The starting design is a 122-residue nanobody that sits against a cystatin domain-containing protein from Schizophora, reaching it with all three CDR loops and a little of its framework.

Target sequence: MATLQMTGGITPVSDLKKVEDDLKVSLSKLAAGDDGPHYTLGKIYSATVQIVQGTKTKIVADLIDRNGKTKKCGVTIWSRPWLPNGIQVTFDCDGEPQVVRTHDP

Starting nanobody: EVQLVESGGGLVQPGGSLTLSCAASGFLFSLWIMAWYRQAPGKKRELVAGIAPYGVTAYMDSVKGRFTISRDNAKNSVYLQMNSLRAEDTAVYYCARLDGMDPDDLSVVDSWGQGTLVTVSS

Predicted structure:
Amino acid sequence: MATLQMTGGITPVSDLKKVEDDLKVSLSKLAAGDDGPHYTLGKIYSATVQIVQGTKTKIVADLIDRNGKTKKCGVTIWSRPWLPNGIQVTFDCDGEPQVVRTHDP
Amino acid sequence: EVQLVESGGGLVQPGGSLTLSCAASGFLFSLWIMAWYRQAPGKKRELVAGIAPYGVTAYMDSVKGRFTISRDNAKNSVYLQMNSLRAEDTAVYYCARLDGMDPDDLSVVDSWGQGTLVTVSS
């Protein structure tokens, strides 16, 4: 019987360009909101994707704040595109409390 | 309006090859998990292959190594390359987009295409 890897499996992403494009969209949408956070994207070091209800993509990247300061962060994007506000973005930046935001797909 | 339109089905001899295409419209294609299912006469519709964002793929055991699922986000299309076809591959093949992850539960299929018939016969 075939098994689609739909749950539990964590897979490295080989095409970081698509991850970069998607993360930029999320950062731009959140930066346009009053609550922020207000980051632009620096370097992406790695990403993994996990198939759950939707997808969870965990990205290790540099984020650049309004002051030009670079922070190394884990960014988790949980995409459930069938839901309103179905893109949930979690920021785990070194030395800072976790921040959770949502936006529409 | 979500549309999934399959093409590429036909009659082929055992050992032959076909490429199925599914043109998608009406949604943000690149964010969705897409899949091919098939249904032979008198049988349950079954998952053949799935493809998630960023190119994560999975296949049913009987097609692994013979079939390849792929997507082209610029063309909003998903493909199924079928090689080394066998009589048991004869079925109507359906393109689907998924909003859940249990392949045995067809309720995870949000939208279906109309289907394209593949017949493998001598």

Nothing here is measured in a lab: the structures are predicted, and every effect is judged from the modelled interface. Residues are numbered sequentially along each chain, with no antibody numbering scheme.

In CDR1, Leu28, Leu31 and Trp32 cover a patch formed by the target's Pro81, Trp82 and Pro105. CDR2 lies across the target's strands, and its Tyr54 reaches a helix, where it hydrogen bonds to target Asp22. CDR3 meets target Val52, Gln53 and Trp82 as well as the N-terminal segment, which the framework also touches. Each candidate is made from the best design so far, called the baseline, and compared with it.

## Candidate 1: D99Y

Problem: Asp99 in CDR3 rests against target Trp82. What happens when D99Y replaces the acid with an aromatic ring?

Solution: The edit is predicted to be beneficial and joins the baseline. Tyr99 keeps the Trp82 contact and adds a backbone-to-backbone hydrogen bond with target Gly54. The binder's Ile33 also reaches Gly54, while its Met101 loses target Val52. A ring is probably a better partner for tryptophan's broad face than a small charged group.

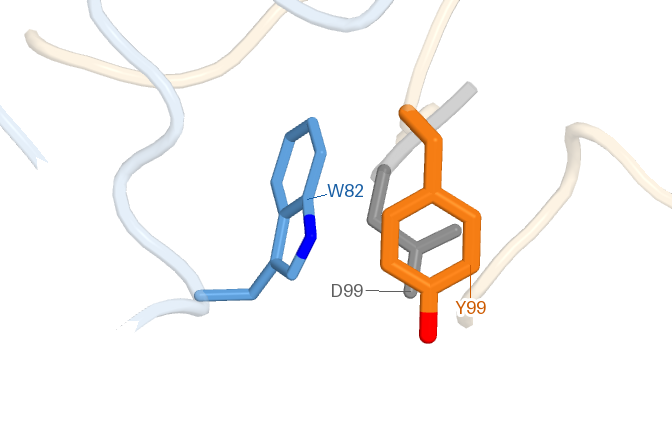
D99Y beside target Trp82, with the old side chain in gray, the new one in orange and the target in blue. Throughout, dashed lines are the polar contacts of just the one model drawn; the text goes by what most predictions agree on, which may be fewer bonds.

## Candidate 2: L31K/W32Q

Problem: In CDR1, Leu31 touches target Pro81 and Pro105, and Trp32 touches Pro81 and Trp82. How does the more polar pair L31K/W32Q fare?

Solution: Computed binding drops sharply, and the nanobody can no longer be placed reliably. This patch of rings likely needs nonpolar cover, though the effects of the two edits cannot be separated.

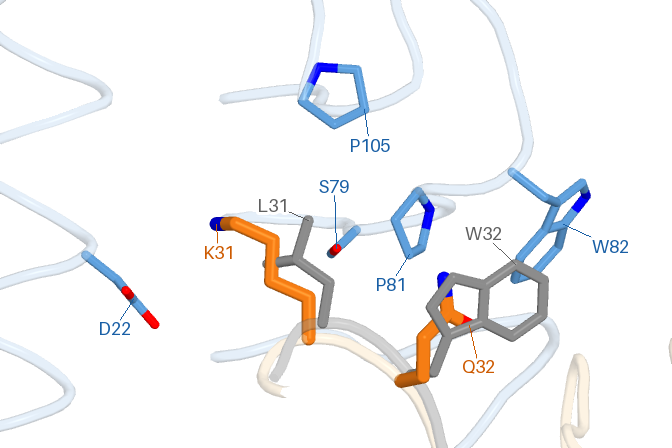
L31K/W32Q with nearby target residues, including Pro81, Trp82 and Pro105.

## Candidate 3: V56Y

Problem: Val56 in CDR2 sits against target Thr11 and Val49. What does the larger side chain of V56Y do?

Solution: It underperforms in silico. Tyr56 hydrogen bonds to the backbone of target Met6 and touches Met6, Thr11 and Ile51. The binder's Tyr54 gains hydrogen bonds to target Ser14, but both tyrosines are out of contact with Val49. The ring may shift CDR2 off that strand, at a cost the new bonds do not repay.

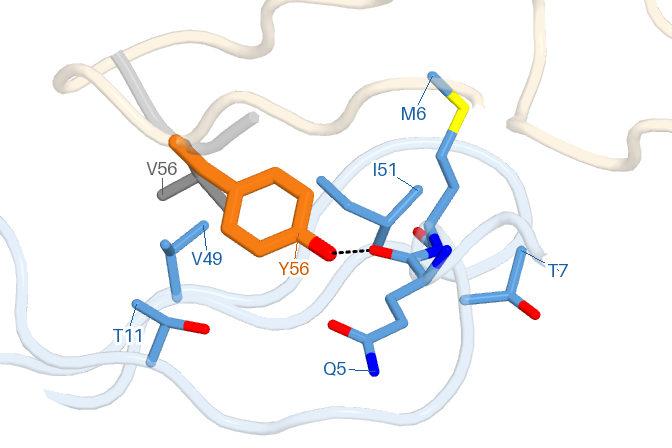
V56Y among target residues including Met6, Thr11, Val49 and Ile51.

## Candidate 4: L28V

Problem: Leu28 in CDR1 leans on Pro105, the target's last residue. What follows when L28V makes it one carbon shorter?

Solution: The edit is predicted to be highly damaging, leaving no dependable binding arrangement. Valine is still hydrophobic, so the likely issue is its shorter reach or its branching close to the backbone.

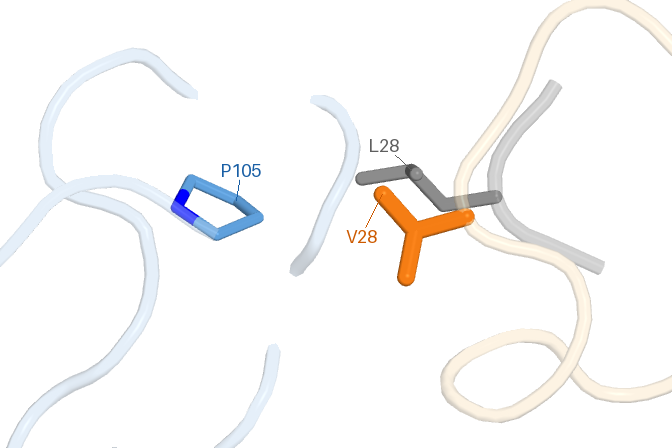
L28V next to target Pro105.

## Candidate 5: G100D

Problem: Gly100 in CDR3 only grazes target Ile51 and Val52. How does the design respond when G100D adds an acidic side chain?

Solution: Computed binding goes far down, and the model settles on no convincing complex. A charge may be costly to bury beside these nonpolar residues, or aspartate may distort the loop.

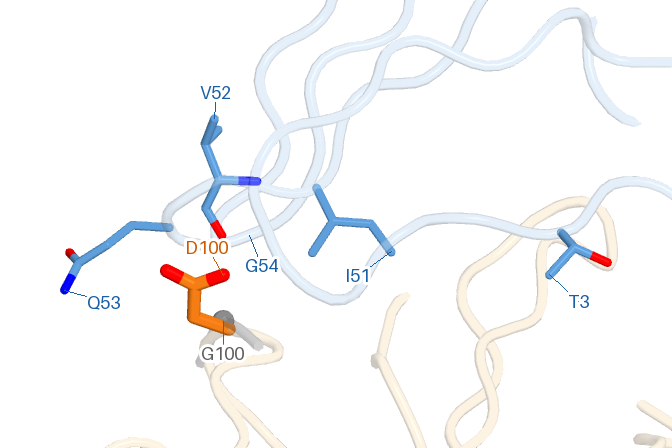
G100D near target Ile51, Val52, Gln53 and Gly54.

## Candidate 6: Y99M

Problem: The binder's Tyr99 lies against target Trp82 and bonds to Gly54 through its backbone. How does the flexible, nonpolar side chain of Y99M compare?

Solution: The swap is predicted to be deleterious, so tyrosine stays. Met99 keeps both interactions, and the contacts alone do not explain the loss. A flat, rigid ring may simply fit tryptophan better.

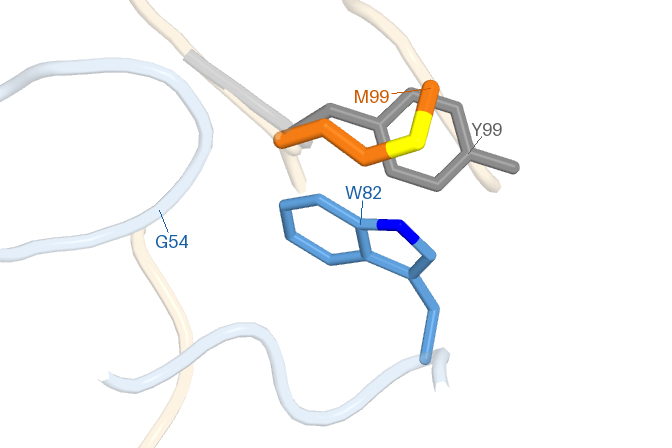
Y99M with target Gly54 and Trp82.

## Candidate 7: W32V

Problem: Trp32 in CDR1 meets target Pro81 and Trp82. What is the effect of W32V, which keeps the position hydrophobic but makes it smaller?

Solution: This candidate badly underperforms in silico and has no trustworthy placement on the target. Nonpolar character alone seems insufficient here, and tryptophan's wide surface is probably needed to span both target rings.

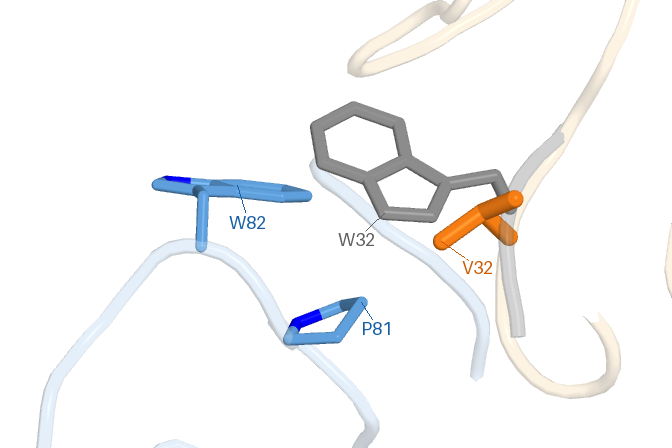
W32V beside target Pro81 and Trp82.

## Candidate 8: V56T

Problem: The binder's Val56 contacts target Thr11 and Val49. What happens when V56T keeps its shape but trades a methyl group for a hydroxyl?

Solution: Computed binding goes down. Thr56 merely brushes target Thr11, Pro12, Ser14 and Val49. The binder's Tyr54 forms backbone hydrogen bonds to target Ser14 and Asp15 but loses Val49. Both replacements at position 56 thus loosen the hold on Val49, suggesting that a compact, nonpolar residue seats this loop best.

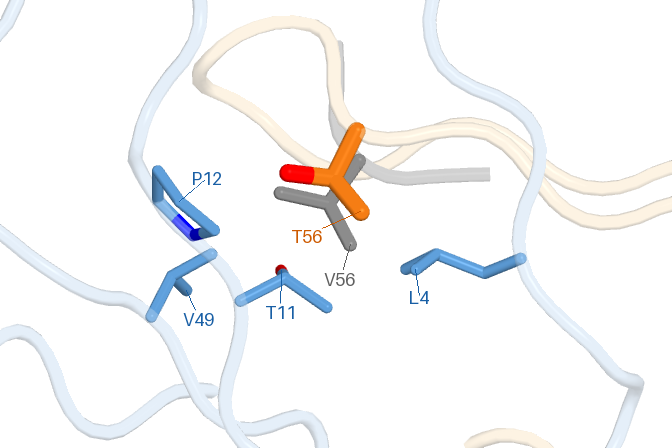
V56T with target Leu4, Thr11, Pro12 and Val49.

## Candidate 9: P103W

Problem: In the baseline, Pro103 of CDR3 touches target Met6. What does P103W do by putting a large aromatic there?

Solution: It is predicted to be strongly deleterious, and no reliable complex emerges. Proline may hold CDR3 in shape, or tryptophan may be too bulky beside the target's N-terminal segment.

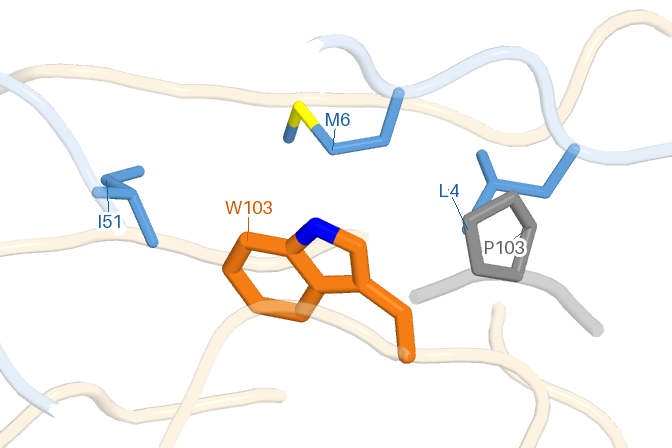
P103W near target Leu4, Met6 and Ile51.

## Candidate 10: A58M/M101N

Problem: The baseline has Ala58 of CDR2 against target Met6, and Met101 of CDR3 against Ile51. How does A58M/M101N fare, lengthening the first and making the second polar?

Solution: The pair underperforms in silico and is set aside. Met58 spreads over target Leu4, Gln5 and Met6, while Asn101 touches Ile51 and Val52 and hydrogen bonds to the Ile51 backbone. Poorer nonpolar cover for Ile51 could outweigh these additions, but either edit might be responsible.

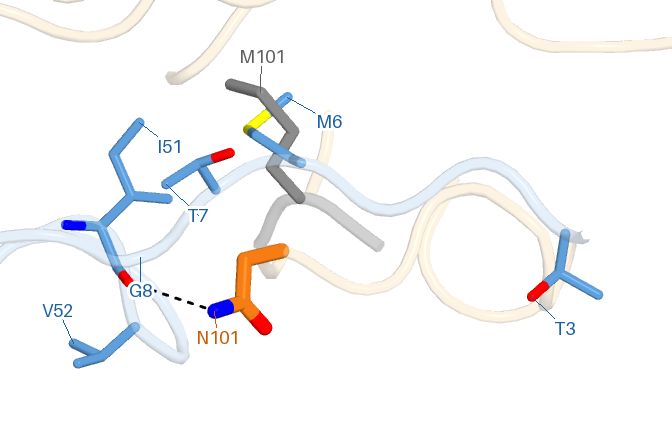
M101N among target residues including Met6, Ile51 and Val52.

## Candidate 11: Y99V

Problem: Tyr99 in CDR3 pairs with target Trp82 and the Gly54 backbone. What comes of a short, branched residue in Y99V?

Solution: Computed binding falls. Val99 retains the Trp82 contact and the hydrogen bond, which uses only backbone atoms. As with methionine, the partners are unchanged, so the difference plausibly lies in how well the side chain covers tryptophan.

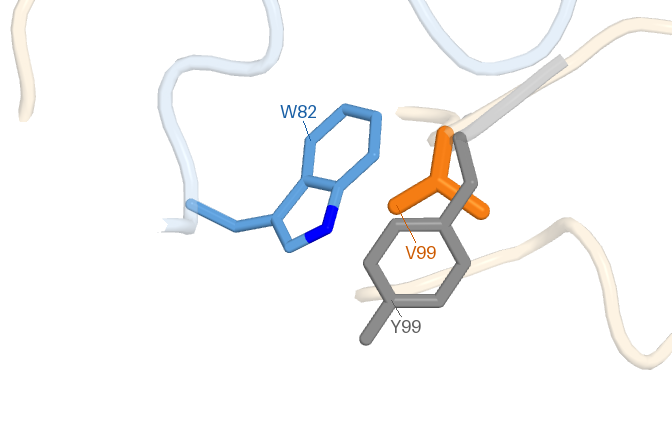
Y99V next to target Trp82.

## Candidate 12: G100T/M101F

Problem: In CDR3, Gly100 skims target Ile51 and Val52, and Met101 rests on Ile51. What happens when G100T/M101F installs a small polar residue and an aromatic one?

Solution: The pair is predicted to be highly advantageous, and both edits join D99Y in the baseline. Thr100 hydrogen bonds to the backbone of target Val52 and touches Gln53, while Phe101 bridges Met6 and Ile51. A neutral polar group for exposed backbone and a ring for nonpolar side chains make a plausible match, though neither edit can be credited alone.

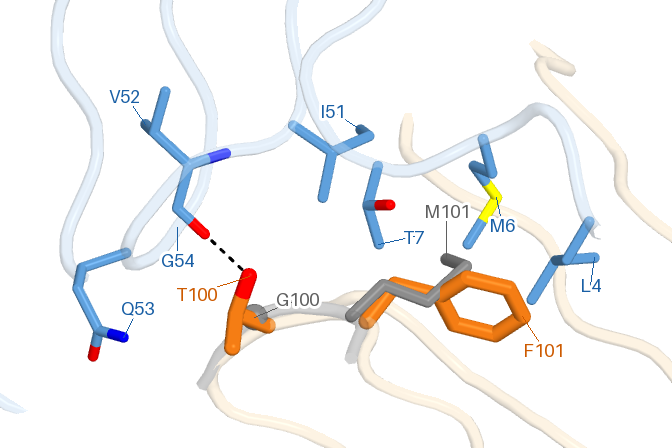
G100T/M101F with target residues including Met6, Ile51, Val52 and Gln53.

## Candidate 13: G50K/P53S

Problem: In CDR2, Gly50 makes no lasting contact with the target, and Pro53 sits on target Thr55. What does G50K/P53S do?

Solution: Computed binding falls steeply, and the nanobody adopts a different pose. Lys50 finds no stable partner, and Ser53 has only a glancing contact with target Thr48. A long charged side chain in place of glycine, the loss of proline's rigidity, or both may reshape the binding surface.

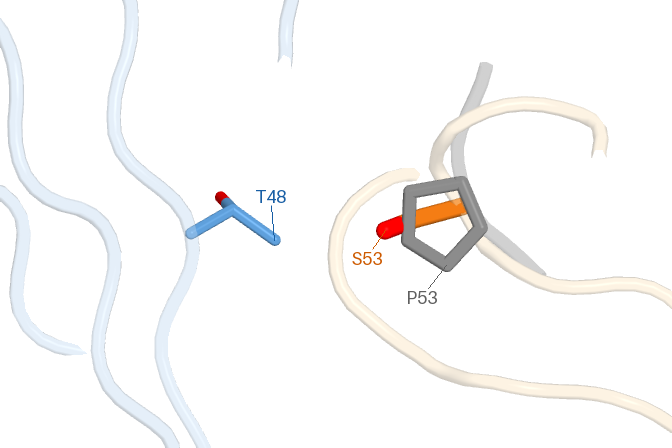
P53S near target Thr48, with the old binder laid onto the new pose.

## Candidate 14: P53I

Problem: The binder's Pro53 presents its ring to target Thr55. How does the single, nonpolar edit P53I turn out?

Solution: It is predicted to be severely damaging, with the nanobody's position left uncertain. Both candidates that remove this proline fare poorly, consistent with its compact ring setting the turn that carries the neighbouring Tyr54.

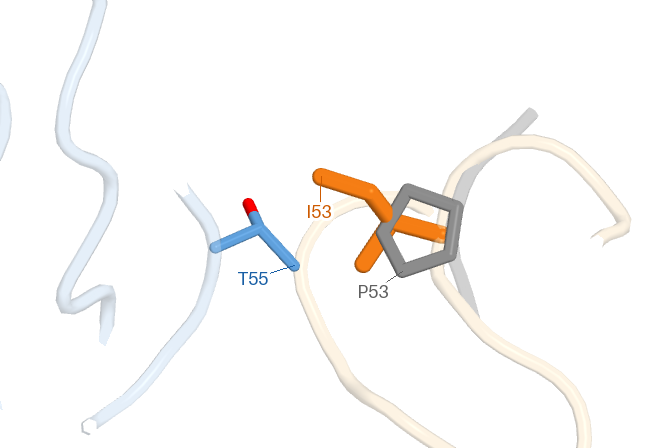
P53I beside target Thr55, with the variant laid onto the earlier design's pose.

## Candidate 15: Y99V

Problem: With Thr100 and Phe101 now beside it, the binder's Tyr99 still engages target Gly54 and Trp82. What does Y99V do in this setting?

Solution: It underperforms in silico by a wide margin. Val99 again preserves both interactions, so no lost contact accounts for the result. The edited neighbours apparently cannot make up for the missing ring.

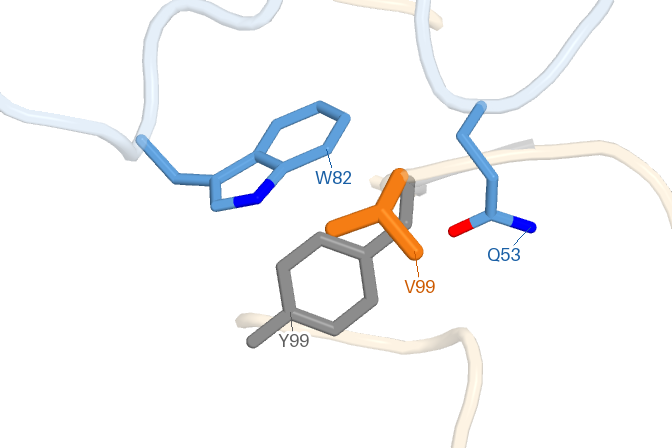
Y99V with target Gln53 and Trp82.

## Candidate 16: Y99L

Problem: Leucine offers more nonpolar surface than valine. How does Y99L fare where the binder's Tyr99 meets target Trp82 and Gly54?

Solution: Computed binding goes down a long way. Leu99 keeps the same partners, and the framework's Met60 gains a contact with target Leu4. With aspartate, methionine, valine and leucine all ranking below tyrosine, the likeliest reading is that Trp82 favors an aromatic neighbour.

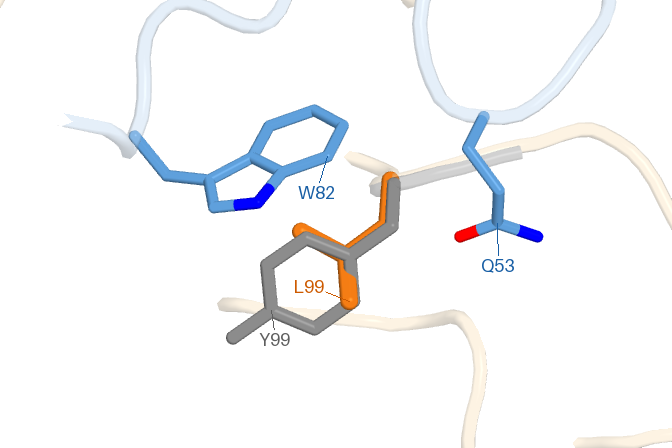
Y99L with target Gln53 and Trp82.

## Candidate 17: G55S

Problem: Gly55 lies between Tyr54 and Val56 in CDR2 and has no consistent contact with the target. What is the effect of adding a small side chain with G55S?

Solution: The candidate outperforms the baseline in silico, and the edit is kept. Ser55 has no regular target partner either, and the binder's Ala58 loses its contact with target Met6. The contacts do not explain the gain, although serine might steady the loop by being less flexible than glycine.

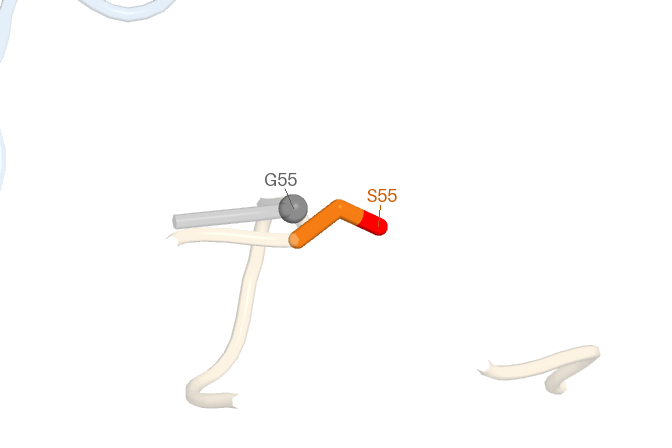
G55S, with no target residue close enough to be drawn.

## Candidate 18: T100H

Problem: Thr100 in CDR3 hydrogen bonds to the backbone of target Val52 and touches Gln53. What changes when T100H brings in a polar ring?

Solution: The edit is predicted to be deleterious, and threonine remains. His100 keeps the hydrogen bond and lies against target Ile51, Val52 and Gln53. Broader contact need not mean a better fit, and this spot may accommodate a small side chain more comfortably.

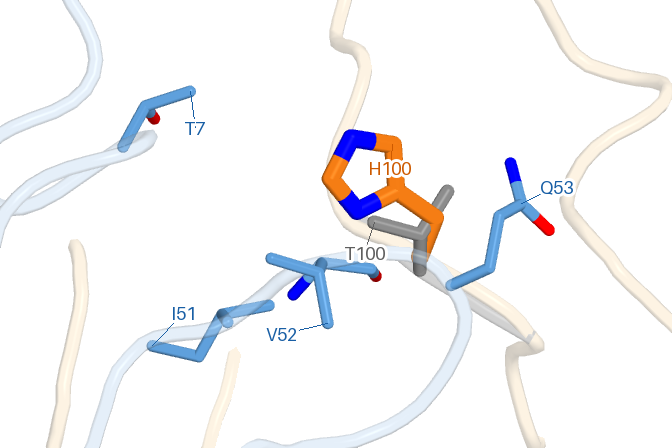
T100H with target Thr7, Ile51, Val52 and Gln53.

## What this target wants

The best design in the series is candidate 17, which carries G55S/D99Y/G100T/M101F and far outperforms the start in silico, with a confidently predicted interface.

Final nanobody: EVQLVESGGGLVQPGGSLTLSCAASGFLFSLWIMAWYRQAPGKKRELVAGIAPYSVTAYMDSVKGRFTISRDNAKNSVYLQMNSLRAEDTAVYYCARLYTFDPDDLSVVDSWGQGTLVTVSS

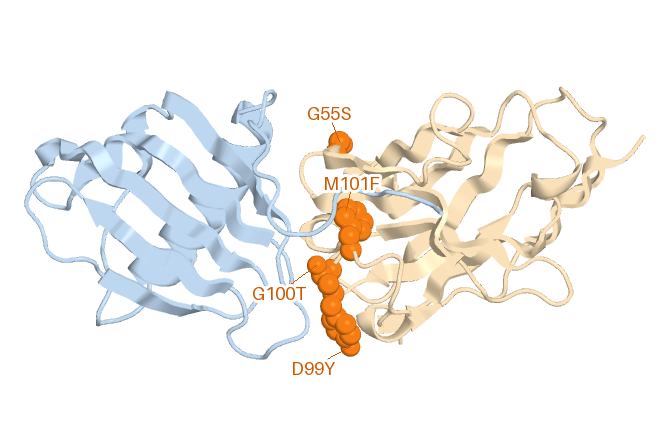
The whole final complex, with the target in pale blue, the binder in pale orange and the side chains that differ from the start as orange spheres.

The predictions favor large nonpolar side chains over the target's Pro81, Trp82 and Pro105. The binder supplies Leu28, Leu31 and Trp32, along with the aromatic ring of Tyr99. Shortening positions 28 or 32 is costly, as is making 31 and 32 polar together, and no alternative tried at 99 matches tyrosine.

Along the target stretch from Ile51 to Gly54, the predictions favor backbone hydrogen bonds combined with hydrophobic cover. In CDR3, Tyr99 and a small, neutral Thr100 make the bonds, while Phe101 spans target Met6 and Ile51. Aspartate or histidine at 100 and tryptophan in place of Pro103 are best avoided.

In CDR2, the favored arrangement keeps Pro53 on target Thr55, with serine at 55 and a compact, nonpolar valine at 56. Tyr54 lies between the target's helix and strands and bonds to Asp22, though its importance is inferred from contacts alone because it is never varied. Throughout the interface, the predictions favor side chains of suitable size and shape, and extra contacts or hydrogen bonds do not by themselves raise computed binding.